Target, small ribosomal subunit protein uS15 from Chlorobaculum tepidum: MGLTKEHKTEIITKFGDSATDTGKAEVQVALFTRRITDLTGHLQQHPKDKHSRRGLLMLVGKRKRVLNYLKKVDIERYRKVLADLDLRK

Starting binder, a nanobody (VHH): QVQLVESGGGLVQSGDSLRLSCTASGRTFNIVLMGWYRQAPGKRRELVADILGKRIIHYADSVKGRFTISRDNTKDTVYLQMNSLKPEDTAVYYCNAYINSPARKYWGKGTQVTVSS

Co-folded model of the target and the binder:
């Protein structure tokens, strides 16, 4: 059977306090990051898609604002989410 | 430049298991996402599973409960344990990775998985 883990665990469950905790800053950062990776891949195949490029820039800005908030209110949570998502400089 | 090299594909019978691996080499700083897609003949490439960061996992519905993805960040390697294989799992399996500096997705060459009845 190999590596048996609960396969139905959502991002929200892993980062949130419950399966439905979509308001937690770490959950928001993770969801933005997912969308950013998807949109980056899309733009590699469709480089002239200006609407998607604008959307990508907006998502990056939204994630930065949440990360800045987290950094201000709890530096250890900020550092941990960067490490967990491999977003360090 | 980043290169992704897959291994572990092959010919197996229905019900068997396979383990795929994919290792990234080159400028592999900040690998934010690694994962697996597959493409059967005449079909579109579809997501099988991926890992965002260290532990945020997503599976396609068709493989939930049968496949397990895992990642070893010390080796820049992603694994796909495929259990209870079915003929419809037959495809070329492609590794992908998203690297954040500079932001870009990379693809491997693919490894063939063939499941006979």
């Amino acid at each position: 059977m190999g590596l048996t883990k609960e396969h139905k665990t959502e991002i929200i469950t892993k980062f949130g306090d419950s399966a439905t905790d979509t308001g937690k800053a770490e959950v928001q950062v993770a969801l933005f990051t997912r969308r950013i990776t998807d949109l980056t891949g899309h733009l590699q195949q469709h480089p002239k898609d200006k609407h998607s490029r604008r959307g990508l820039l907006m998502l990056v800005g939204k994630r930065k604002r949440v990360l800045n908030y987290l950094k201000k209110v709890d530096i250890e949570r900020y550092r941990k989410v960067l490490a967990d998502l491999d977003l360090r400089k | 430049q980043v290169q992704l090299v897959e291994s572990g594909g092959g010919l197996v019978q229905s019900g068997d298991s396979l383990r795929l691996s994919c290792t990234a080499s080159g400028r592999t700083f900040n690998i934010v996402l690694m994962g697996w897609y597959r493409q059967a003949p005449g079909k579109r490439r579809e997501l099988v599973a991926d890992i965002l960061g260290k532990r945020i996992i997503h599976y396609a519905d068709s493989v939930k409960g049968r496949f397990t993805i895992s990642r070893d960040n010390t080796k820049d390697t992603v694994y796909l344990q495929m259990n209870s294989l079915k003929p419809e799992d037959t495809a070329v399996y492609y590794c992908n990775a998203y690297i954040n500096s500079p932001a870009r997705k990379y693809w491997g060459k693919g490894t063939q998985v063939t499941v006979s009845s």

The site was a largely helical face of the target, together with its C-terminal loop. Binder CDR1 met that loop, with N30 hydrogen-bonded to the backbone of target D86 and R88. In CDR2, binder D50 and R55 formed salt bridges with target R34 and D84, L52 lay against target R34 and L85, and I56 against target I11 and F15. In CDR3, binder Y98 and K105 rested on the target helix running through T37 to Q44.

All structures and binding changes described here were computed, and none was measured experimentally. Residues were numbered sequentially along each chain, not by an antibody scheme. Edits were made to the binder, and each mutant was built on and compared with the baseline, the best design up to that point.

Our calculations indicated that H58W+Y59Q+Y98N strongly disfavored complex formation, and the mutant could not be placed reliably on the target. In CDR2, binder H58 had only grazed target R34 and Y59 had lacked a stable partner, whereas Y98 had covered target T37 and T40. Losing that aromatic surface was a plausible cause, although the bulky tryptophan could also have interfered.

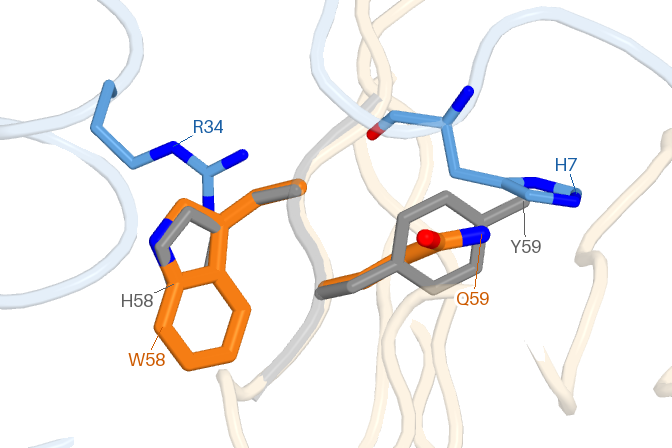
H58W and Y59Q laid onto the earlier pose near target H7 and R34, with old side chains gray, new ones orange and target residues blue. Only one of the repeated predictions is pictured each time, with dashes for its possible hydrogen bonds; some don't hold up in repeat predictions, and the text doesn't count them.

With G53S+R55Y+K105H, predicted binding was poorer, and the binder adopted a different pose. Binder R55 had paired with target D84 and leaned on F15, but the tyrosine lay against target T40 and Q44, which belonged to the patch CDR3 had occupied. Neither S53 nor H105 held a lasting contact. Removing positive charge from both loops may have loosened the original arrangement.

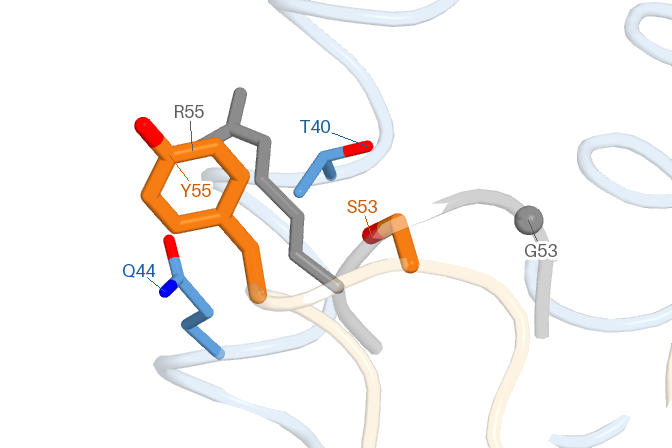
R55Y and G53S with target T40 and Q44, the old binder laid onto the new pose.

The Y98S+N100V+K105N mutant was expected to bind less tightly than the baseline. In a shifted pose, binder S98 kept target T37 but lost T40, V100 met target I36, and N105 retained the backbone hydrogen bond to target Q44. Binder I31 gained contact with target L87, but N30 lost its bonds to the C-terminal loop and L52 left target L85. The new contacts apparently did not make up for those lost.

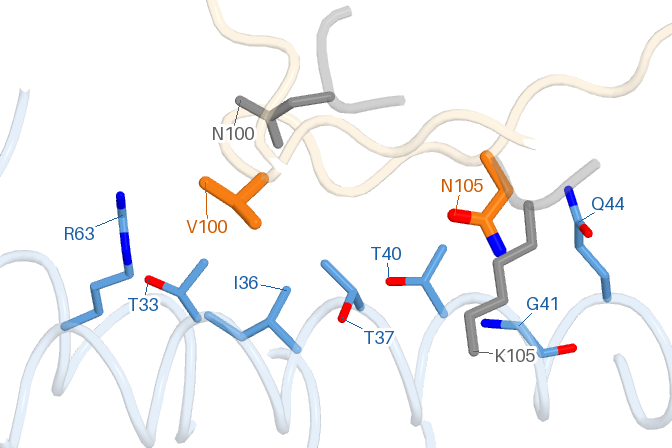
K105N and N100V among target residues including I36, T37, T40 and Q44.

N30G+L33V+K105D appeared to disfavor binding strongly in the model, which found no dependable complex. Glycine removed the binder side chain that had bonded to the backbone of target D86 and R88, and valine shortened a CDR1 residue at the margin of target R34 and T37. Aspartate at binder position 105 introduced negative charge near target D38, where repulsion was plausible.

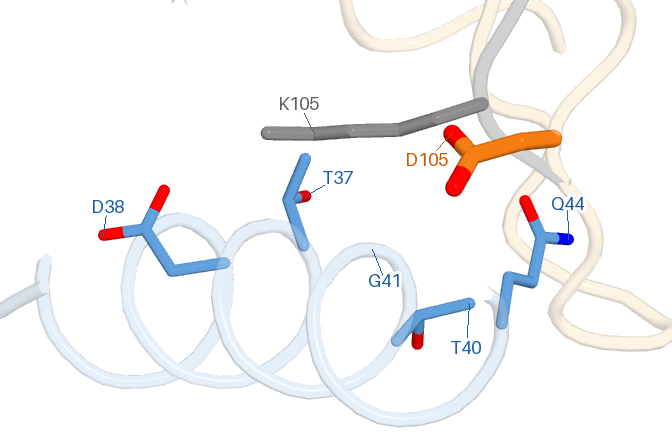
K105D with target T37, D38, T40, G41 and Q44.

The calculations indicated that I31R+L52S+Y98T greatly hindered complex formation, leaving the pose unresolved. Binder I31 had been peripheral to target D86, but L52 had lain against target R34 and L85, and Y98 against T37 and T40. Small hydroxyl-bearing side chains probably could not fill the space left by leucine and tyrosine.

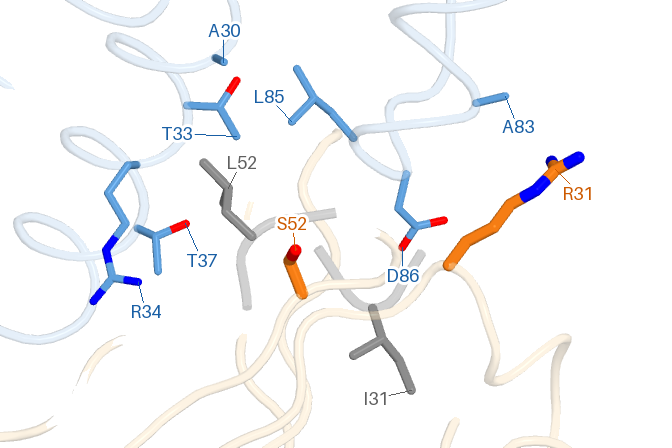
L52S and I31R near target R34, L85 and D86.

For G53T+I56M+Y98N, binding was predicted to be much poorer, again without a credible pose. The edits added a branched side chain beside target D84 and L85, put flexible methionine where binder I56 had fitted against target I11 and F15, and removed the Y98 ring. Any of these could have been responsible.

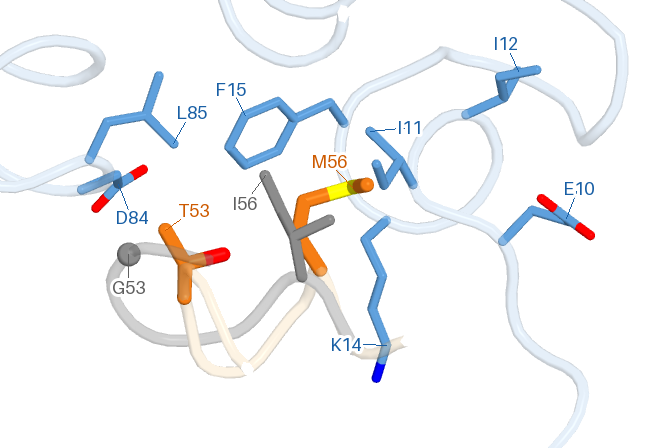
I56M and G53T laid onto the earlier pose near target I11, F15, D84 and L85.

Taken alone, G53K was predicted to bind far less tightly than the baseline and gave no reliable complex. Binder G53 had only brushed target D84 and L85, yet a lysine was not tolerated, despite the acidic residues nearby. This suggested that the CDR2 turn needed either glycine's backbone freedom or its lack of bulk, which may also have affected the serine and threonine mutants.

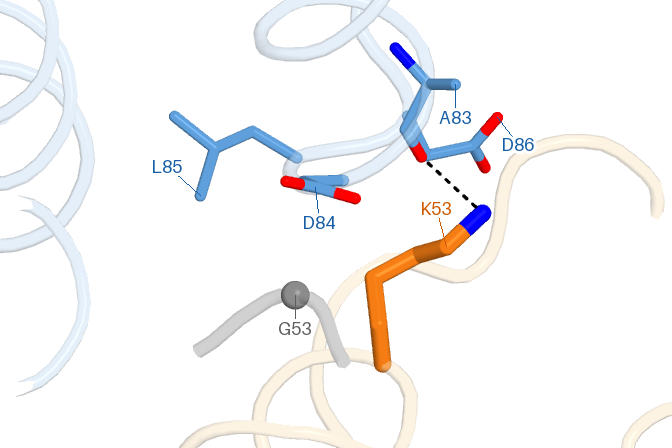
G53K beside target A83, D84, L85 and D86.

I31L+H58N+K105R appeared to be binding-neutral in the model. Binder R105 kept the lysine's contacts and added a salt bridge to target D38 and hydrogen bonds to the side chain and backbone of target T37. Binder L31 made a backbone hydrogen bond with target D86, N58 met target H7, and N100 reached target R63 and L87. The contacts did not explain why this richer interface brought no gain, and the starting design remained the baseline.

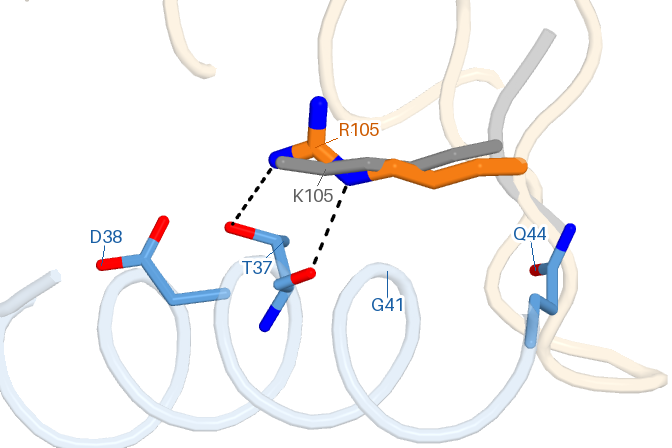
K105R with target T37, D38, G41 and Q44.

Our calculations indicated that V32L+L33A+K105Y strongly disfavored association, and no trustworthy pose emerged. In CDR1, leucine enlarged the residue that had touched target L87, while alanine trimmed its neighbor. Tyrosine replaced the flexible, charged binder K105 with a rigid ring over target T37 and G41. A poor fit in either loop was possible.

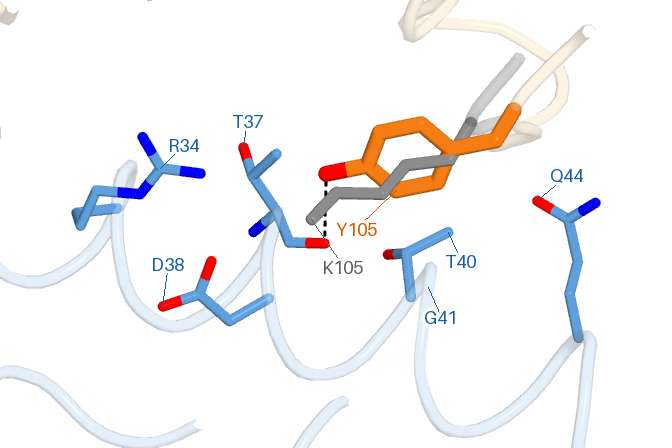
K105Y near target T37, D38, G41 and Q44.

When N100D was made, predicted binding improved. Binder N100 in CDR3 had been only marginally in contact with target L87, whereas the aspartate settled against it and formed a salt bridge with target R63. Elsewhere, binder K54 gained a hydrogen bond to the backbone of target A83, and N30 traded its bond to target R88 for packing. Since asparagine and aspartate are nearly the same size, the added charge was the likely source of the gain. This mutant became the baseline.

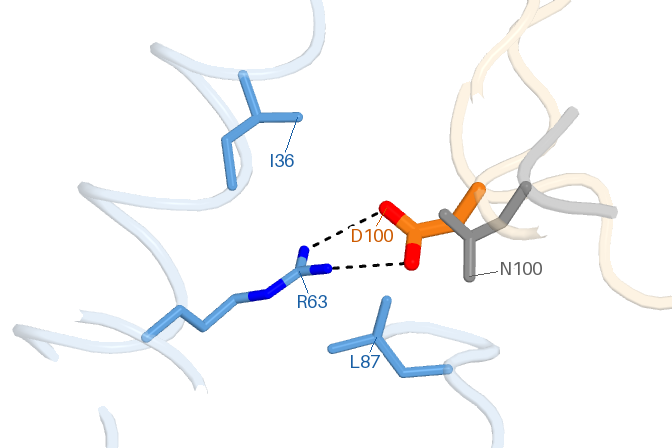
N100D with target I36, R63 and L87.

The D50N+R55K+Y98V mutant was expected to bind much less tightly, and its placement was uncertain. Asparagine removed the charge that had paired binder D50 with target R34, and valine removed the ring over target T37 and T40. R55K preserved the positive charge facing target D84 and seemed the mildest edit, although the effects could not be separated.

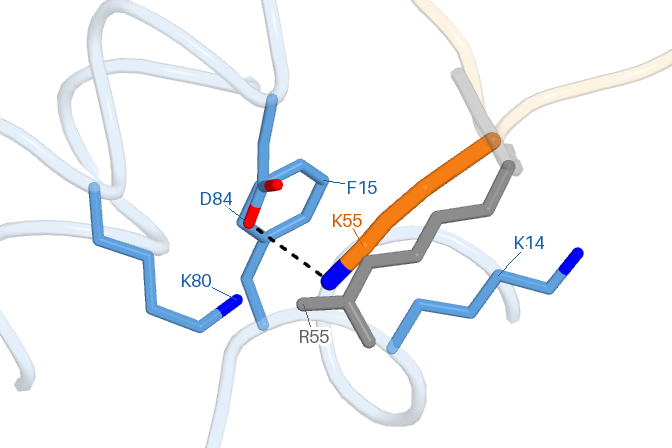
R55K near target K14, F15, K80 and D84.

L33T+R55M+I57V appeared to weaken modelled binding greatly. Binder T33 made contact with target T37, and V57 stayed at the fringe of target E10. M55 gave up the arginine's contacts with target D84 and F15 and turned to K14. Binder K54 also lost its links to target A83 and D86, and H58 its hydrogen bond to target H7, suggesting a wider disturbance of CDR2.

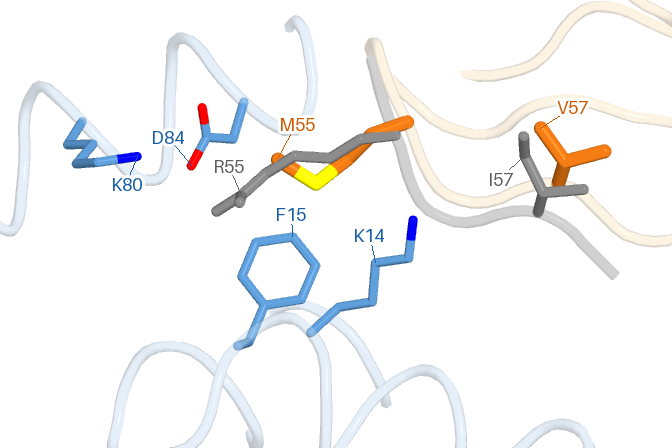
R55M and I57V near target K14, F15, K80 and D84.

The calculations indicated that R55N+P102A+K105R favored complex formation. Binder R105 again bridged to target D38 and hydrogen-bonded to T37, as suits a guanidinium group with several hydrogen-bond donors. N55 lost the salt bridge to target D84 but also ended the close approach of like charges at target K80. Position 102 in CDR3 had no lasting target contact before or after. Arginine offered the clearest explanation, though it was not tested alone and had earlier been part of a neutral mutant. All three edits were carried forward.

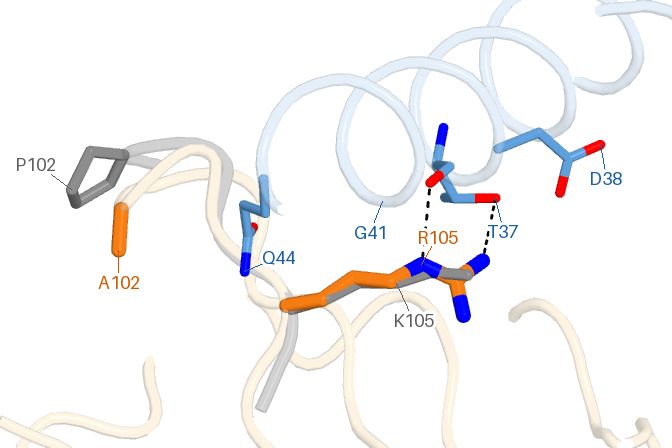
K105R and P102A, with target T37, D38, G41 and Q44.

With Y59H, binding was predicted to be comparable, and the baseline was kept. Binder Y59 had only skimmed target E6, and the histidine found no regular partner, consistent with a position outside the main interface.

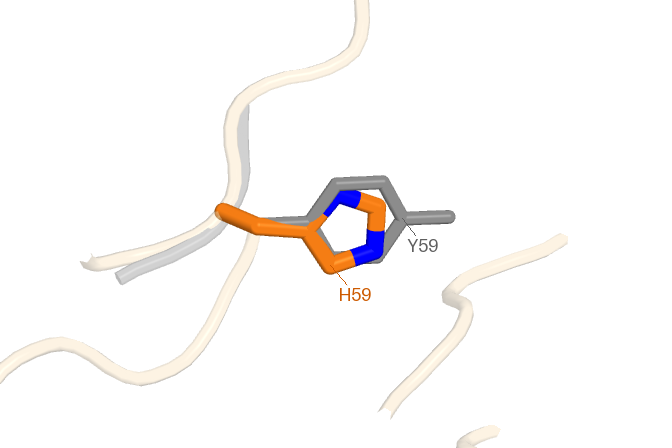
Y59H, with no target residue close enough to be drawn.

The G53F+Y98M+D100G mutant was expected to bind far less tightly and had no well-defined pose. It placed a large ring at the sensitive CDR2 glycine, removed the tyrosine over target T37 and T40, and deleted the carboxylate paired with target R63. Each was a plausible liability.

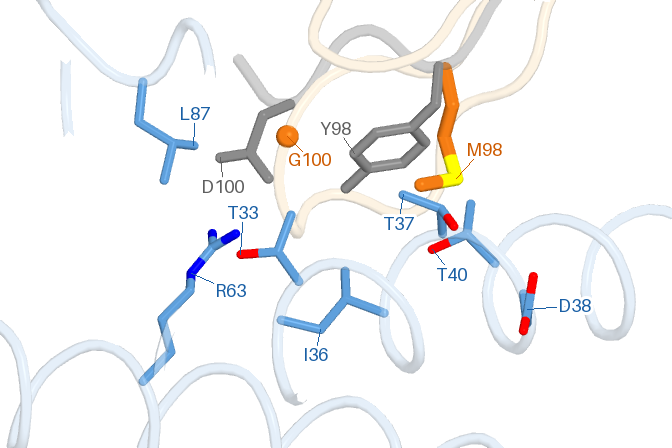
Y98M and D100G laid onto the earlier pose near target T37, T40, R63 and L87.

Taken on its own, the reversion N55R appeared to be binding-neutral in the model. Binder N55 had lightly touched target K14. Arginine restored both the salt bridge to target D84 and the proximity to target K80, and attraction and repulsion may have cancelled. R55N was therefore unlikely to have driven the earlier gain. The baseline retained N55.

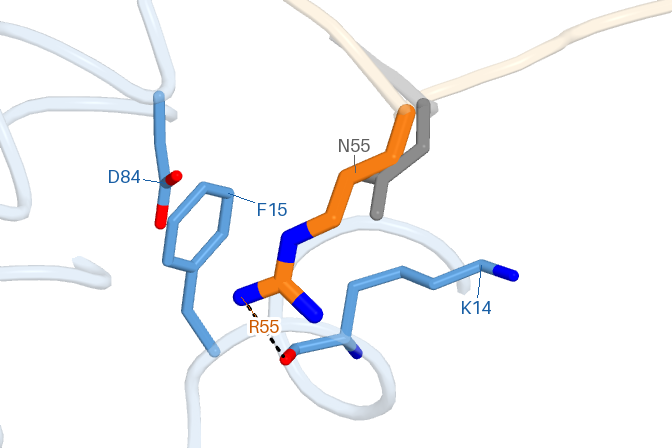
N55R with target K14, F15 and D84.

Our calculations indicated that I31L+H58L+D100E favored complex formation. Binder E100 preserved the contacts with target R63 and L87, and L31 kept a backbone bond to target D86. Binder H58 had by then been hydrogen-bonded to target H7 and E10, and leucine replaced those bonds with packing against H7. Binder F29 gained target K89 and framework L47 gained target M1, while V32 left target L87 and binder D61 no longer lay close to the like-charged target E6. A better fit at the edges may have contributed, but no edit was isolated. This mutant became the baseline.

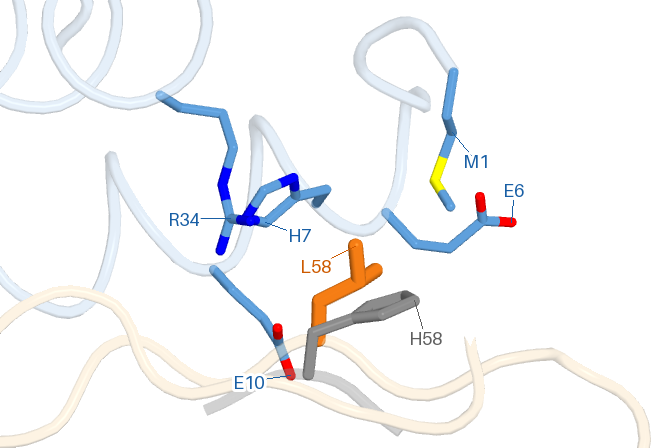
H58L with target M1, E6, H7, E10 and R34.

For L31I+L58N+E100N, predicted binding was much poorer. Binder N100 still touched target L87 but lost the salt bridge to R63, and I31 lost the backbone bond to target D86. N58 remained against target H7. Binder L33 and L47 lost target T37 and M1, respectively, although framework R71 regained a salt bridge with target D86. The decline was consistent with the value of an acid at position 100, but the other edits may have shared in it.

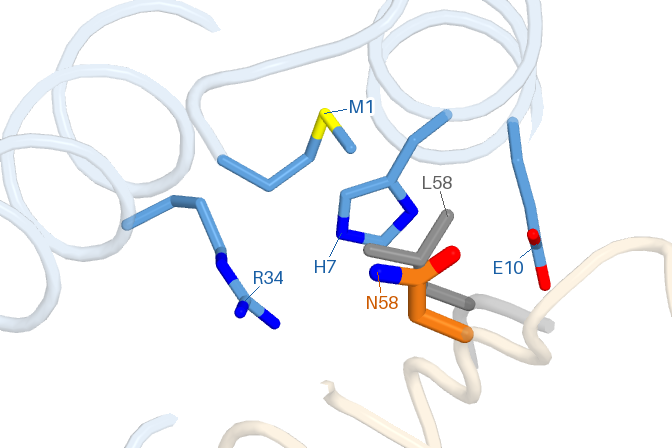
L58N with target M1, H7, E10 and R34.

The best design overall carried I31L+R55N+H58L+N100E+P102A+K105R relative to the start. It was predicted to bind far better, with a confidently modelled interface.

Final binder: QVQLVESGGGLVQSGDSLRLSCTASGRTFNLVLMGWYRQAPGKRRELVADILGKNIILYADSVKGRFTISRDNTKDTVYLQMNSLKPEDTAVYYCNAYIESAARRYWGKGTQVTVSS

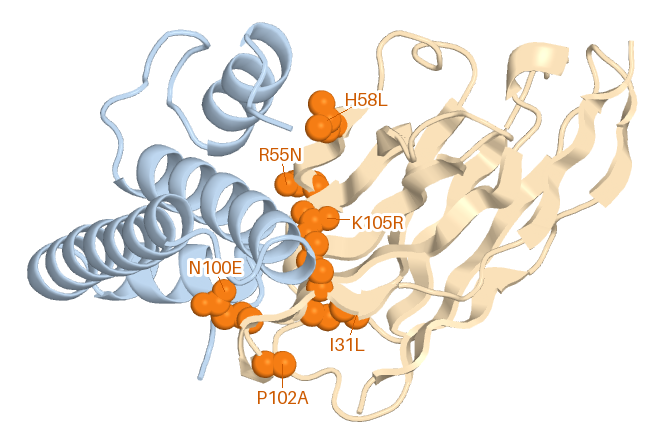
The final complex, with the target pale blue, the binder pale orange and side chains that differ from the start shown as orange spheres.

Overall, the predictions favored a binder that matched the charges of this target. The clearest preference was for aspartate or glutamate at binder position 100, facing target R63. Arginine at 105, engaging target T37 and D38, had less direct support, and binder D50 remained paired with target R34. The favored design also kept Y98 over target T37 and T40, and nonpolar side chains at 52, 56 and 58 against target L85, I11/F15 and H7, respectively. Binder N30, L31 and K54 held the backbone of the target's C-terminal stretch.

The predictions argued against replacing binder G53 or removing the acid at 100. Every mutant that replaced Y98, or put a residue other than lysine or arginine at 105, also fared worse, although always alongside other edits. There was more latitude at binder position 55, where asparagine and arginine were comparable, and at 59, which accepted tyrosine or histidine.